Side-chain replacements in a nanobody designed against a tRNA methyltransferase

The target is a tRNA methyltransferase from Bacillaceae, possibly a single domain of it.

Target sequence: MNIIQTLVNKKVNNITPKDLLKLSQQYQVYITPDQANKVAAILNGKNYNIYDAEHKKQILAQIENVTSKATAQQIDTIFQKLT

Starting nanobody, numbered sequentially rather than by an antibody scheme: QVQLQESGGGLVQAGGSLRLSCAASGYIENIIGIGWYRQAPGKEREFVAAILLEVLKFYADSVKGRFTISRDNAKNTVYLQMNSLKPEDTAVYYCAALLKRHGYFELYWGQGTQVTVSS

Computed backbone of the complex, before any changes:
Amino acid sequence: MNIIQTLVNKKVNNITPKDLLKLSQQYQVYITPDQANKVAAILNGKNYNIYDAEHKKQILAQIENVTSKATAQQIDTIFQKLT
Amino acid sequence: QVQLQESGGGLVQAGGSLRLSCAASGYIENIIGIGWYRQAPGKEREFVAAILLEVLKFYADSVKGRFTISRDNAKNTVYLQMNSLKPEDTAVYYCAALLKRHGYFELYWGQGTQVTVSS
């Protein structure tokens, strides 16, 4: 895993609701501040590796549960840009 | 097919500042980010800073708080503002475009610009 992948994993595992709202605005993904809080809670402190297919699948499934299928699909397109 | 044009390097005294520029042209739709790496003589090329997805900023620990990466959306240009420069920052600085491929990142390198920090 190169340095960029390591930094991306570190960012994901420590992502803030503010970061999520910035990304959602940039990519026109509709999430509320409450949803951003819930998504950040899913990701924080879990030591996920988004370059591991099983981890990515688990993340997206949990995100779907606190948002919607449509929102999770939009977030998946952002993950695909990074993976 | 992506072309990177670096500028802004030079000689500066310790404590001084420089701003590096990296202008990207060509097929930029495949670029997910632009970053800066540096290489001092006899050392491996090391990561300095990057901006990904136009909004996510990353810094090496050695430069955090001193260097700032930014992007000019109108010009497809990424800047590295380097403040509080130290002799240890002396290196050739390379702009790098990060292209997403199937399962990995590919780096396209600029030609490099020399930064020399004197005591």

All structures and binding outcomes here are computed predictions, not measurements.

1. The first mutant is L56M/G103E. In the binder's CDR2 loop, Leu56 rests against target Leu23, while Gly103 in CDR3 only grazes target Gln5 and Thr83. Predicted binding strength seems lower than for the parent sequence, here the starting nanobody. No reliable bound arrangement emerges, so contacts cannot show which replacement is responsible.

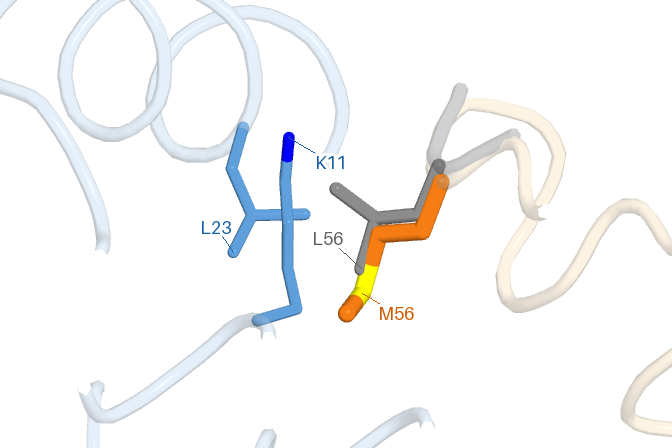
L56M beside target Lys11 and Leu23, with the old side chain gray, the new one orange and target residues blue. Only one of the repeated predictions is pictured each time, with dashes for its possible hydrogen bonds; the text goes by what most predictions agree on, which may be fewer bonds.

2. F58L changes a CDR2 phenylalanine that lies against target Leu7, Val8 and Lys11. All told, this mutant is predicted to bind more strongly, and it becomes the parent sequence. Leu58 keeps target Leu7 and Lys11, while binder Val55 gains target Lys22 and binder Leu56 gains target Lys11 and Asp19. The smaller side chain may let the loop settle closer to the target's helices.

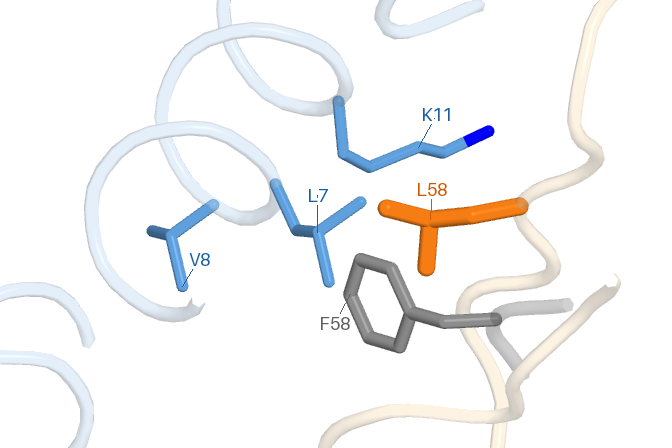
F58L with target Leu7, Val8 and Lys11.

3. In I32Q/K100F, the original Ile32 of CDR1 brushes target Lys81 and Leu82, and Lys100 of CDR3 hydrogen-bonds to the backbone of target Gln80. On evaluation, modelled binding is far weaker than for the parent sequence. The mutant cannot be placed with confidence. Phenylalanine has no side-chain hydrogen-bond donor, which may matter, but neither replacement is tested alone.

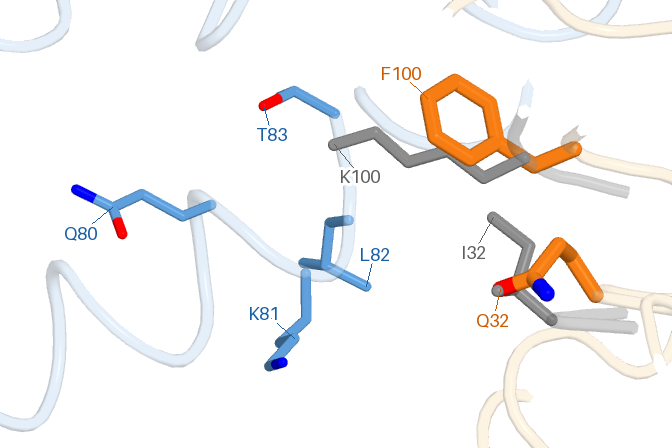
K100F and I32Q with target Gln80, Lys81, Leu82 and Thr83.

4. L58I puts an isomer in place of the leucine touching target Leu7 and Lys11. By prediction, the mutant probably binds about equally, so Leu58 stays. Ile58 retains only target Lys11, suggesting that a medium-sized aliphatic side chain matters more here than its exact contacts.

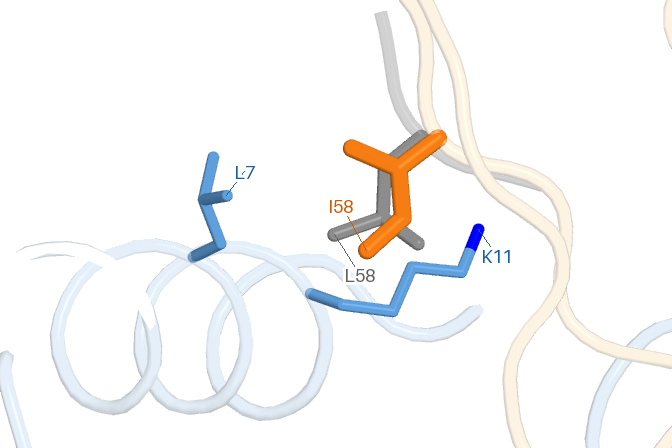
L58I with target Leu7 and Lys11.

5. E54D shortens a CDR2 glutamate that leans on target Gln26 and hydrogen-bonds to it. The interface is expected to become neither stronger nor weaker, and Glu54 is kept. Asp54 loses the packing but preserves the hydrogen bond, so the extra methylene appears dispensable.

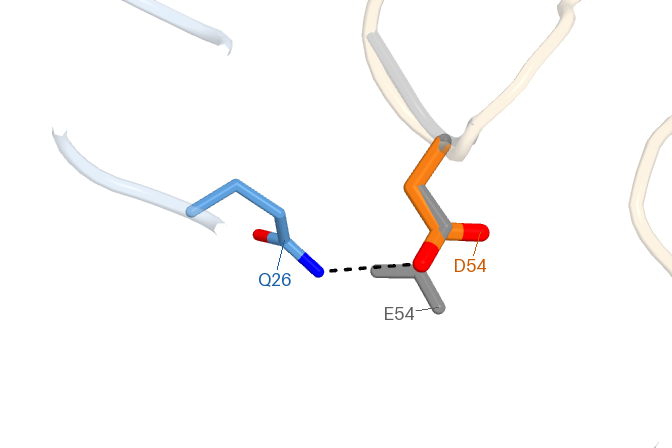
E54D with target Gln26.

6. L56W/K100T replaces the leucine lying among target Lys11, Asp19 and Leu23, and the lysine bonded to the backbone of target Gln80. Computed binding strength seems lower than for the parent sequence. Trp56 gives up target Asp19 but adds Val12, Ile15 and Leu82, and Thr100 bonds to the backbone of target Lys81. Meanwhile, target Lys11 loses its backbone hydrogen bond with binder Lys57 and its contact with binder Leu58. The large ring may gain its contacts at its neighbours' expense, though Thr100 could also contribute.

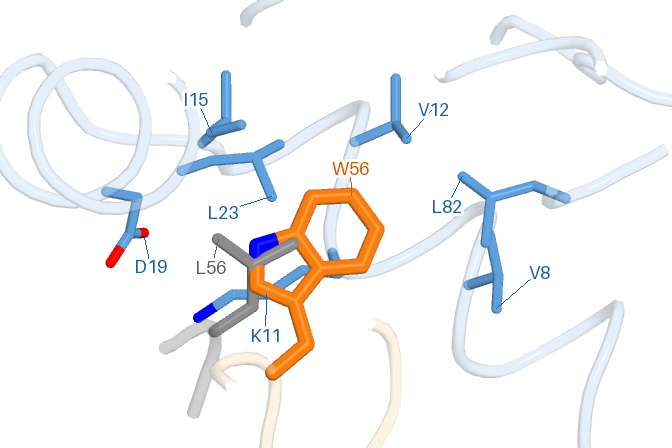
L56W with target residues including Lys11, Val12, Ile15, Leu23 and Leu82.

7. L56F/F105L alters the same leucine, along with a CDR3 phenylalanine that sits against target Leu82 and Thr83. Overall, the mutant is predicted to bind far more weakly than the parent sequence. Phe56 meets target Lys11, Ile15 and Leu23, while Leu105 makes only glancing contacts. Binder Lys57 again loses its backbone hydrogen bond, and binder Leu53 leaves target Leu23. Crowding in CDR2 and lost packing in CDR3 are both plausible causes.

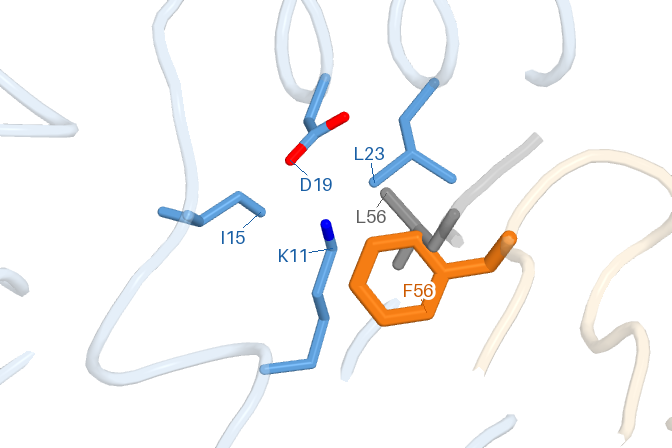
L56F with target Lys11, Ile15, Asp19 and Leu23.

8. L56Q changes only the leucine touching target Lys11, Asp19 and Leu23. When modelled, this mutant binds far more weakly than the parent sequence, with no dependable placement on the target. Glutamine is similar in size but polar, so this site probably needs a nonpolar partner for target Leu23 and the hydrocarbon stem of Lys11.

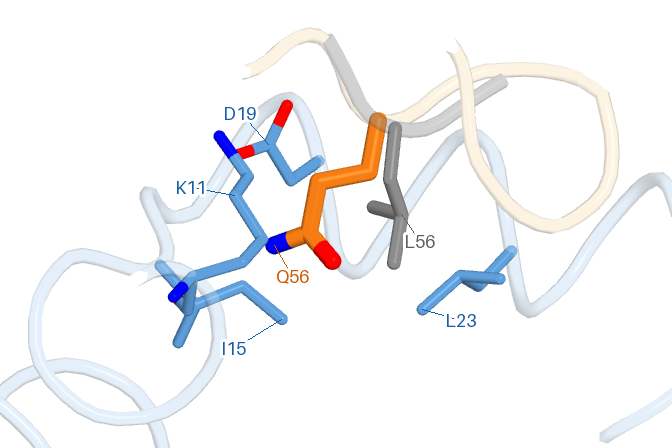
L56Q, laid onto the parent's pose, with target Lys11, Ile15, Asp19 and Leu23.

9. L52V/L53M changes two CDR2 neighbours. Leu52 skims target Val8, and Leu53 nestles among target Leu23, Tyr27, Lys81 and Leu82. The prediction is that this mutant probably binds worse. Val52 just reaches target Leu82, and Met53 trades target Leu23 for Ile78. Binder Leu56 loses target Asp19 and binder Lys57 loses its backbone hydrogen bond, so the pair may unseat the rest of the loop.

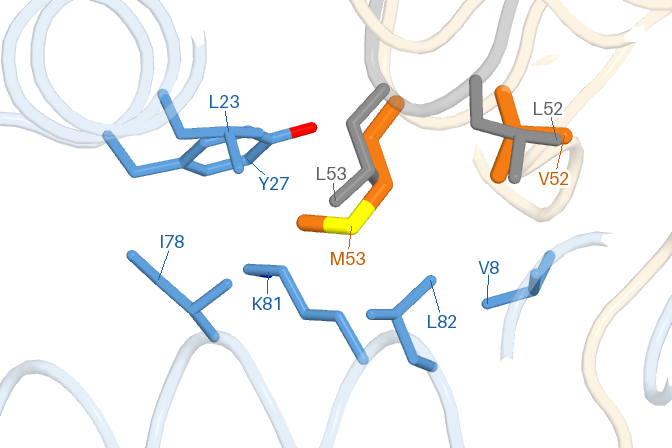
L53M and L52V with target Val8, Leu23, Tyr27, Ile78, Lys81 and Leu82.

10. L56Y/L58Q replaces two leucines that together cover target Leu7, Lys11, Asp19 and Leu23. Under these replacements, the interface is expected to become much weaker. No trustworthy complex is available to inspect, but polar groups probably suit this largely nonpolar patch poorly.

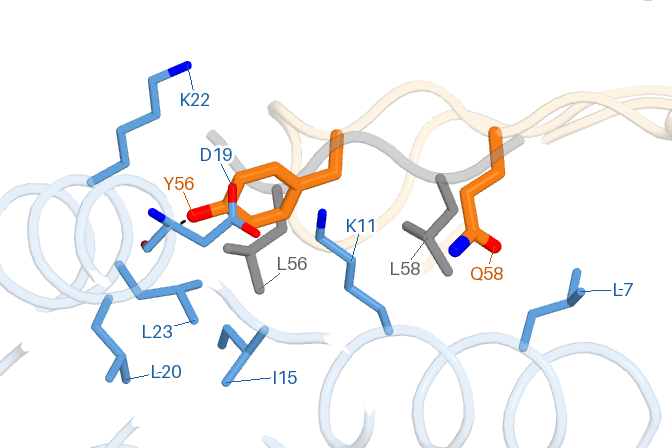
L56Y and L58Q with target residues including Leu7, Lys11, Asp19 and Leu23.

11. E106Y changes a CDR3 glutamate that has no consistent target contact. Predicted binding strength seems level with the parent sequence, which is retained. Binder Leu52 gains target Val8, but Tyr106 finds no regular partner, which likely explains why its chemistry matters little.

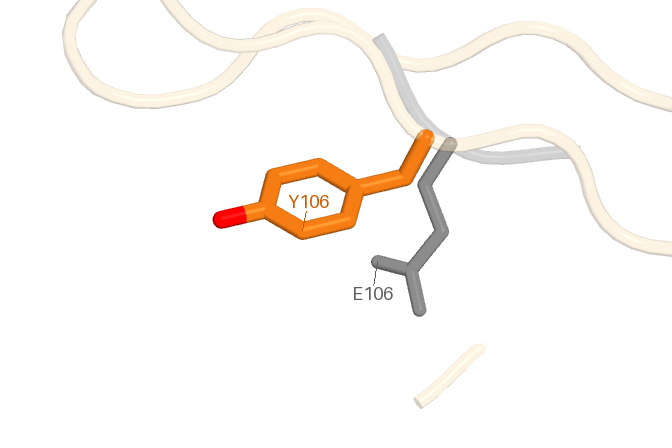
E106Y, with no target residue near enough to draw.

12. V55L/F105D replaces a CDR2 valine touching target Lys22, Leu23 and Gln26, and the phenylalanine on target Leu82 and Thr83. All told, the mutant is predicted to bind more strongly, and both replacements join F58L in the parent sequence. Leu55 keeps the valine's partners. Asp105 turns to the start of the target chain, hydrogen-bonding to Asn2 and the backbone of Ile3. Target Gln26 now bonds to the backbone of binder Leu53 instead of to binder Glu54. Either a fuller fit in CDR2 or the repositioned CDR3 could explain the gain.

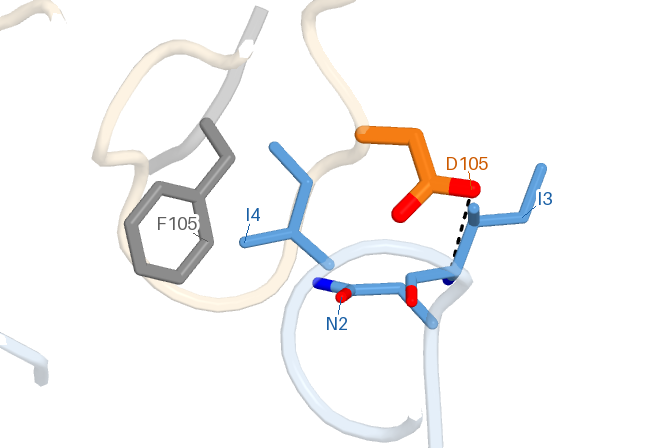
F105D with target Asn2, Ile3 and Ile4, the old binder laid onto the new pose.

13. In K57Y/L99F, the original Lys57 bonds through its backbone to target Lys11, and Leu99 of CDR3 lightly touches target Ile4. On evaluation, computed binding is far weaker than for the parent sequence. Tyr57 keeps the bond, and Phe99 has no lasting contact. Binder Leu53 loses its bond to target Gln26 and binder Asp105 its packing against target Asn2, but these changes hardly explain so large a drop.

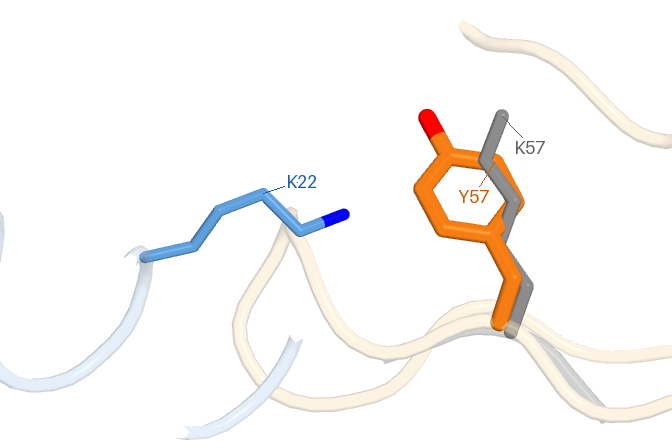
K57Y with target Lys22.

14. R101A/Y104N trims two CDR3 residues: Arg101 has no stable target contact, and Tyr104 grazes target Asn2. As modelled, this mutant probably binds better, and it becomes the parent sequence. Asn104 makes a backbone hydrogen bond to target Asn2, while Ala101 brushes target Asn2, Ile4, Gln5, Tyr51 and Thr83. Shedding bulk may let the loop approach more closely, though the credit cannot be divided between the replacements.

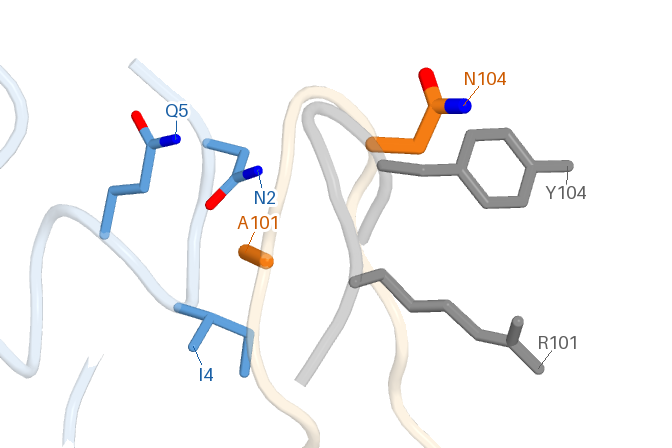
R101A and Y104N with target Asn2, Ile4 and Gln5.

15. D105N neutralizes the aspartate that touches target Asn2 and Ile3 and bonds to the latter's backbone. The interface is predicted to become neither stronger nor weaker, so Asp105 stays. Asn105 holds no regular contact and binder Asn104 loses its bond, but binder Glu106 now bonds to target Asn2 and binder Ala101 meets target Gln5. The loop seems able to exchange one set of contacts for another.

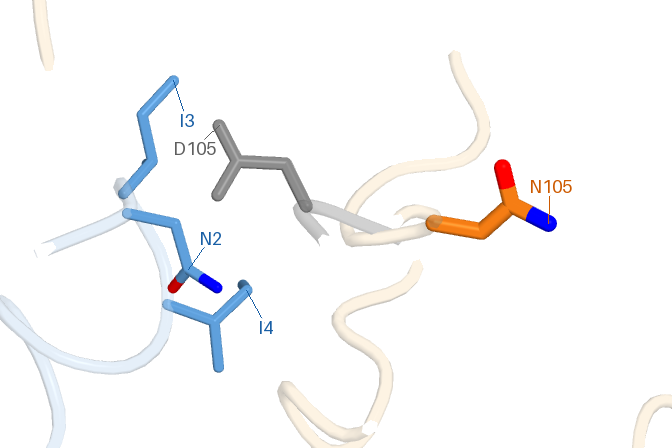
D105N with target Asn2, Ile3 and Ile4.

16. L98W/A101V enlarges two CDR3 residues, Leu98 on target Ile4 and the lightly contacting Ala101. Predicted binding strength seems far lower than for the parent sequence. Trp98 reaches target Leu7 as well as Ile4, and Val101 has no steady partner. Binder Asn104 loses its bond to target Asn2, and binder Asp105 its packing there. Added bulk at either position may push the loop out of place.

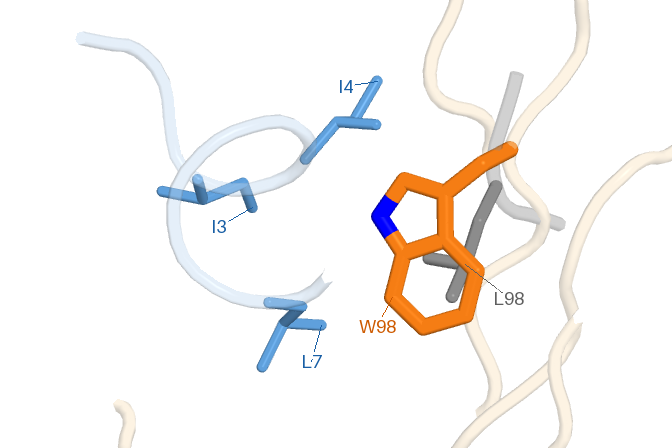
L98W with target Ile3, Ile4 and Leu7.

17. L58Y replaces the leucine now lying against target Leu7, Lys10 and Lys11. Overall, the mutant is expected to bind much more weakly. Tyr58 keeps the first two partners but loses target Lys11, and binder Asp105 parts from target Ile3. Since leucine also outperforms phenylalanine here, an aromatic ring is probably too bulky for this site.

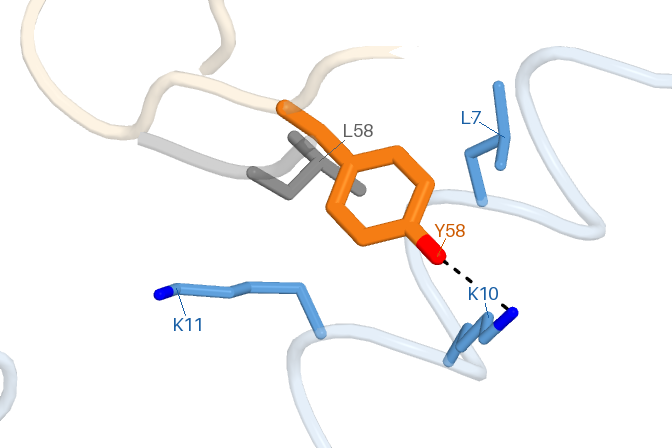
L58Y with target Leu7, Lys10 and Lys11.

18. In I32L/L55Y, the original Ile32 skims target Ile4, Val8, Lys81 and Leu82, while Leu55 rests on target Lys22, Leu23 and Gln26. When modelled, this mutant binds more weakly than the parent sequence. Leu32 settles on target Leu82, but Tyr55 loses target Leu23, and binder Leu52 loses target Leu82. The ring may fit poorly, or Leu32 may displace its neighbour.

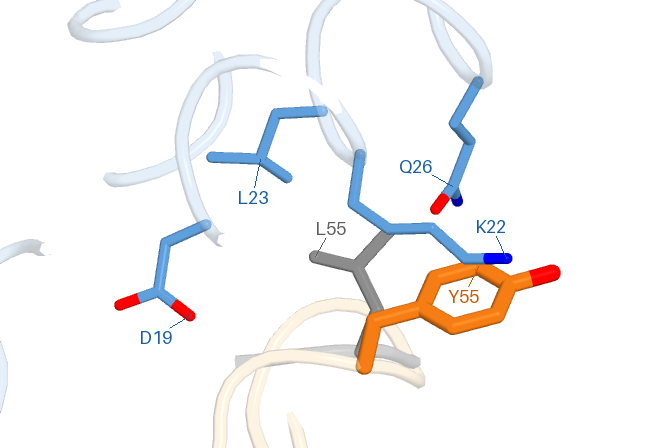
L55Y with target Asp19, Lys22, Leu23 and Gln26.

19. L53W replaces the leucine enclosed by target Leu23, Tyr27, Lys81 and Leu82, whose backbone bonds to target Gln26. By prediction, the mutant probably binds far worse. Trp53 exchanges target Tyr27 and Lys81 for Val8 and Lys11, and the binder shifts. New hydrogen bonds form, but binder Lys57 loses its bond to target Lys11 and binder Leu58 leaves target Leu7. The pocket appears too small to take tryptophan in the original orientation.

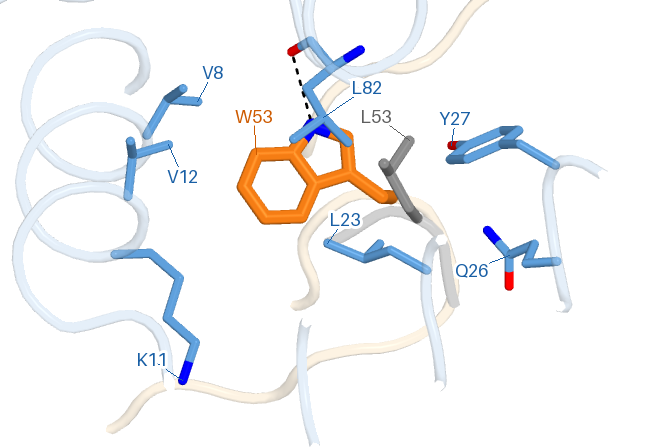
L53W with target residues including Val8, Lys11, Leu23, Tyr27 and Leu82.

The best design is mutant 14, carrying V55L/F58L/R101A/Y104N/F105D. It is predicted to bind far better than the starting nanobody, with a confidently modelled interface.

Final sequence: QVQLQESGGGLVQAGGSLRLSCAASGYIENIIGIGWYRQAPGKEREFVAAILLELLKLYADSVKGRFTISRDNAKNTVYLQMNSLKPEDTAVYYCAALLKAHGNDELYWGQGTQVTVSS

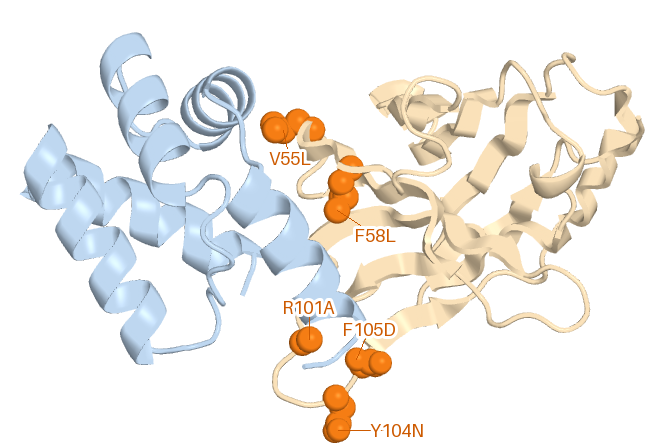
The final complex, with the target pale blue, the binder pale orange and side chains that differ from the start as orange spheres.

Against this target, the predictions favor a CDR2 of medium-sized aliphatic side chains. Binder Leu53 fits among target Leu23, Tyr27, Lys81 and Leu82, with binder Leu52 alongside. Binder Leu55 and Leu56 share target Leu23, and binder Leu58 covers target Leu7, Lys10 and Lys11, with isoleucine a tolerated alternative. The backbone hydrogen bond from binder Lys57 to target Lys11 seems worth preserving, since several mutants with weaker predicted binding lose it.

In CDR3, the favored design keeps Leu98 and Leu107 against target Ile4, and Lys100 bonded to the backbone of target Gln80. It combines a small residue at binder position 101 with compact polar ones at 104 and 105, near target Asn2 and Ile3, and the charge at 105 appears optional. The predictions most clearly disfavor aromatic bulk at binder positions 53 and 58 and polar glutamine at 56. Rings at 55, 56 and 98 also look risky, although that evidence comes only from paired replacements.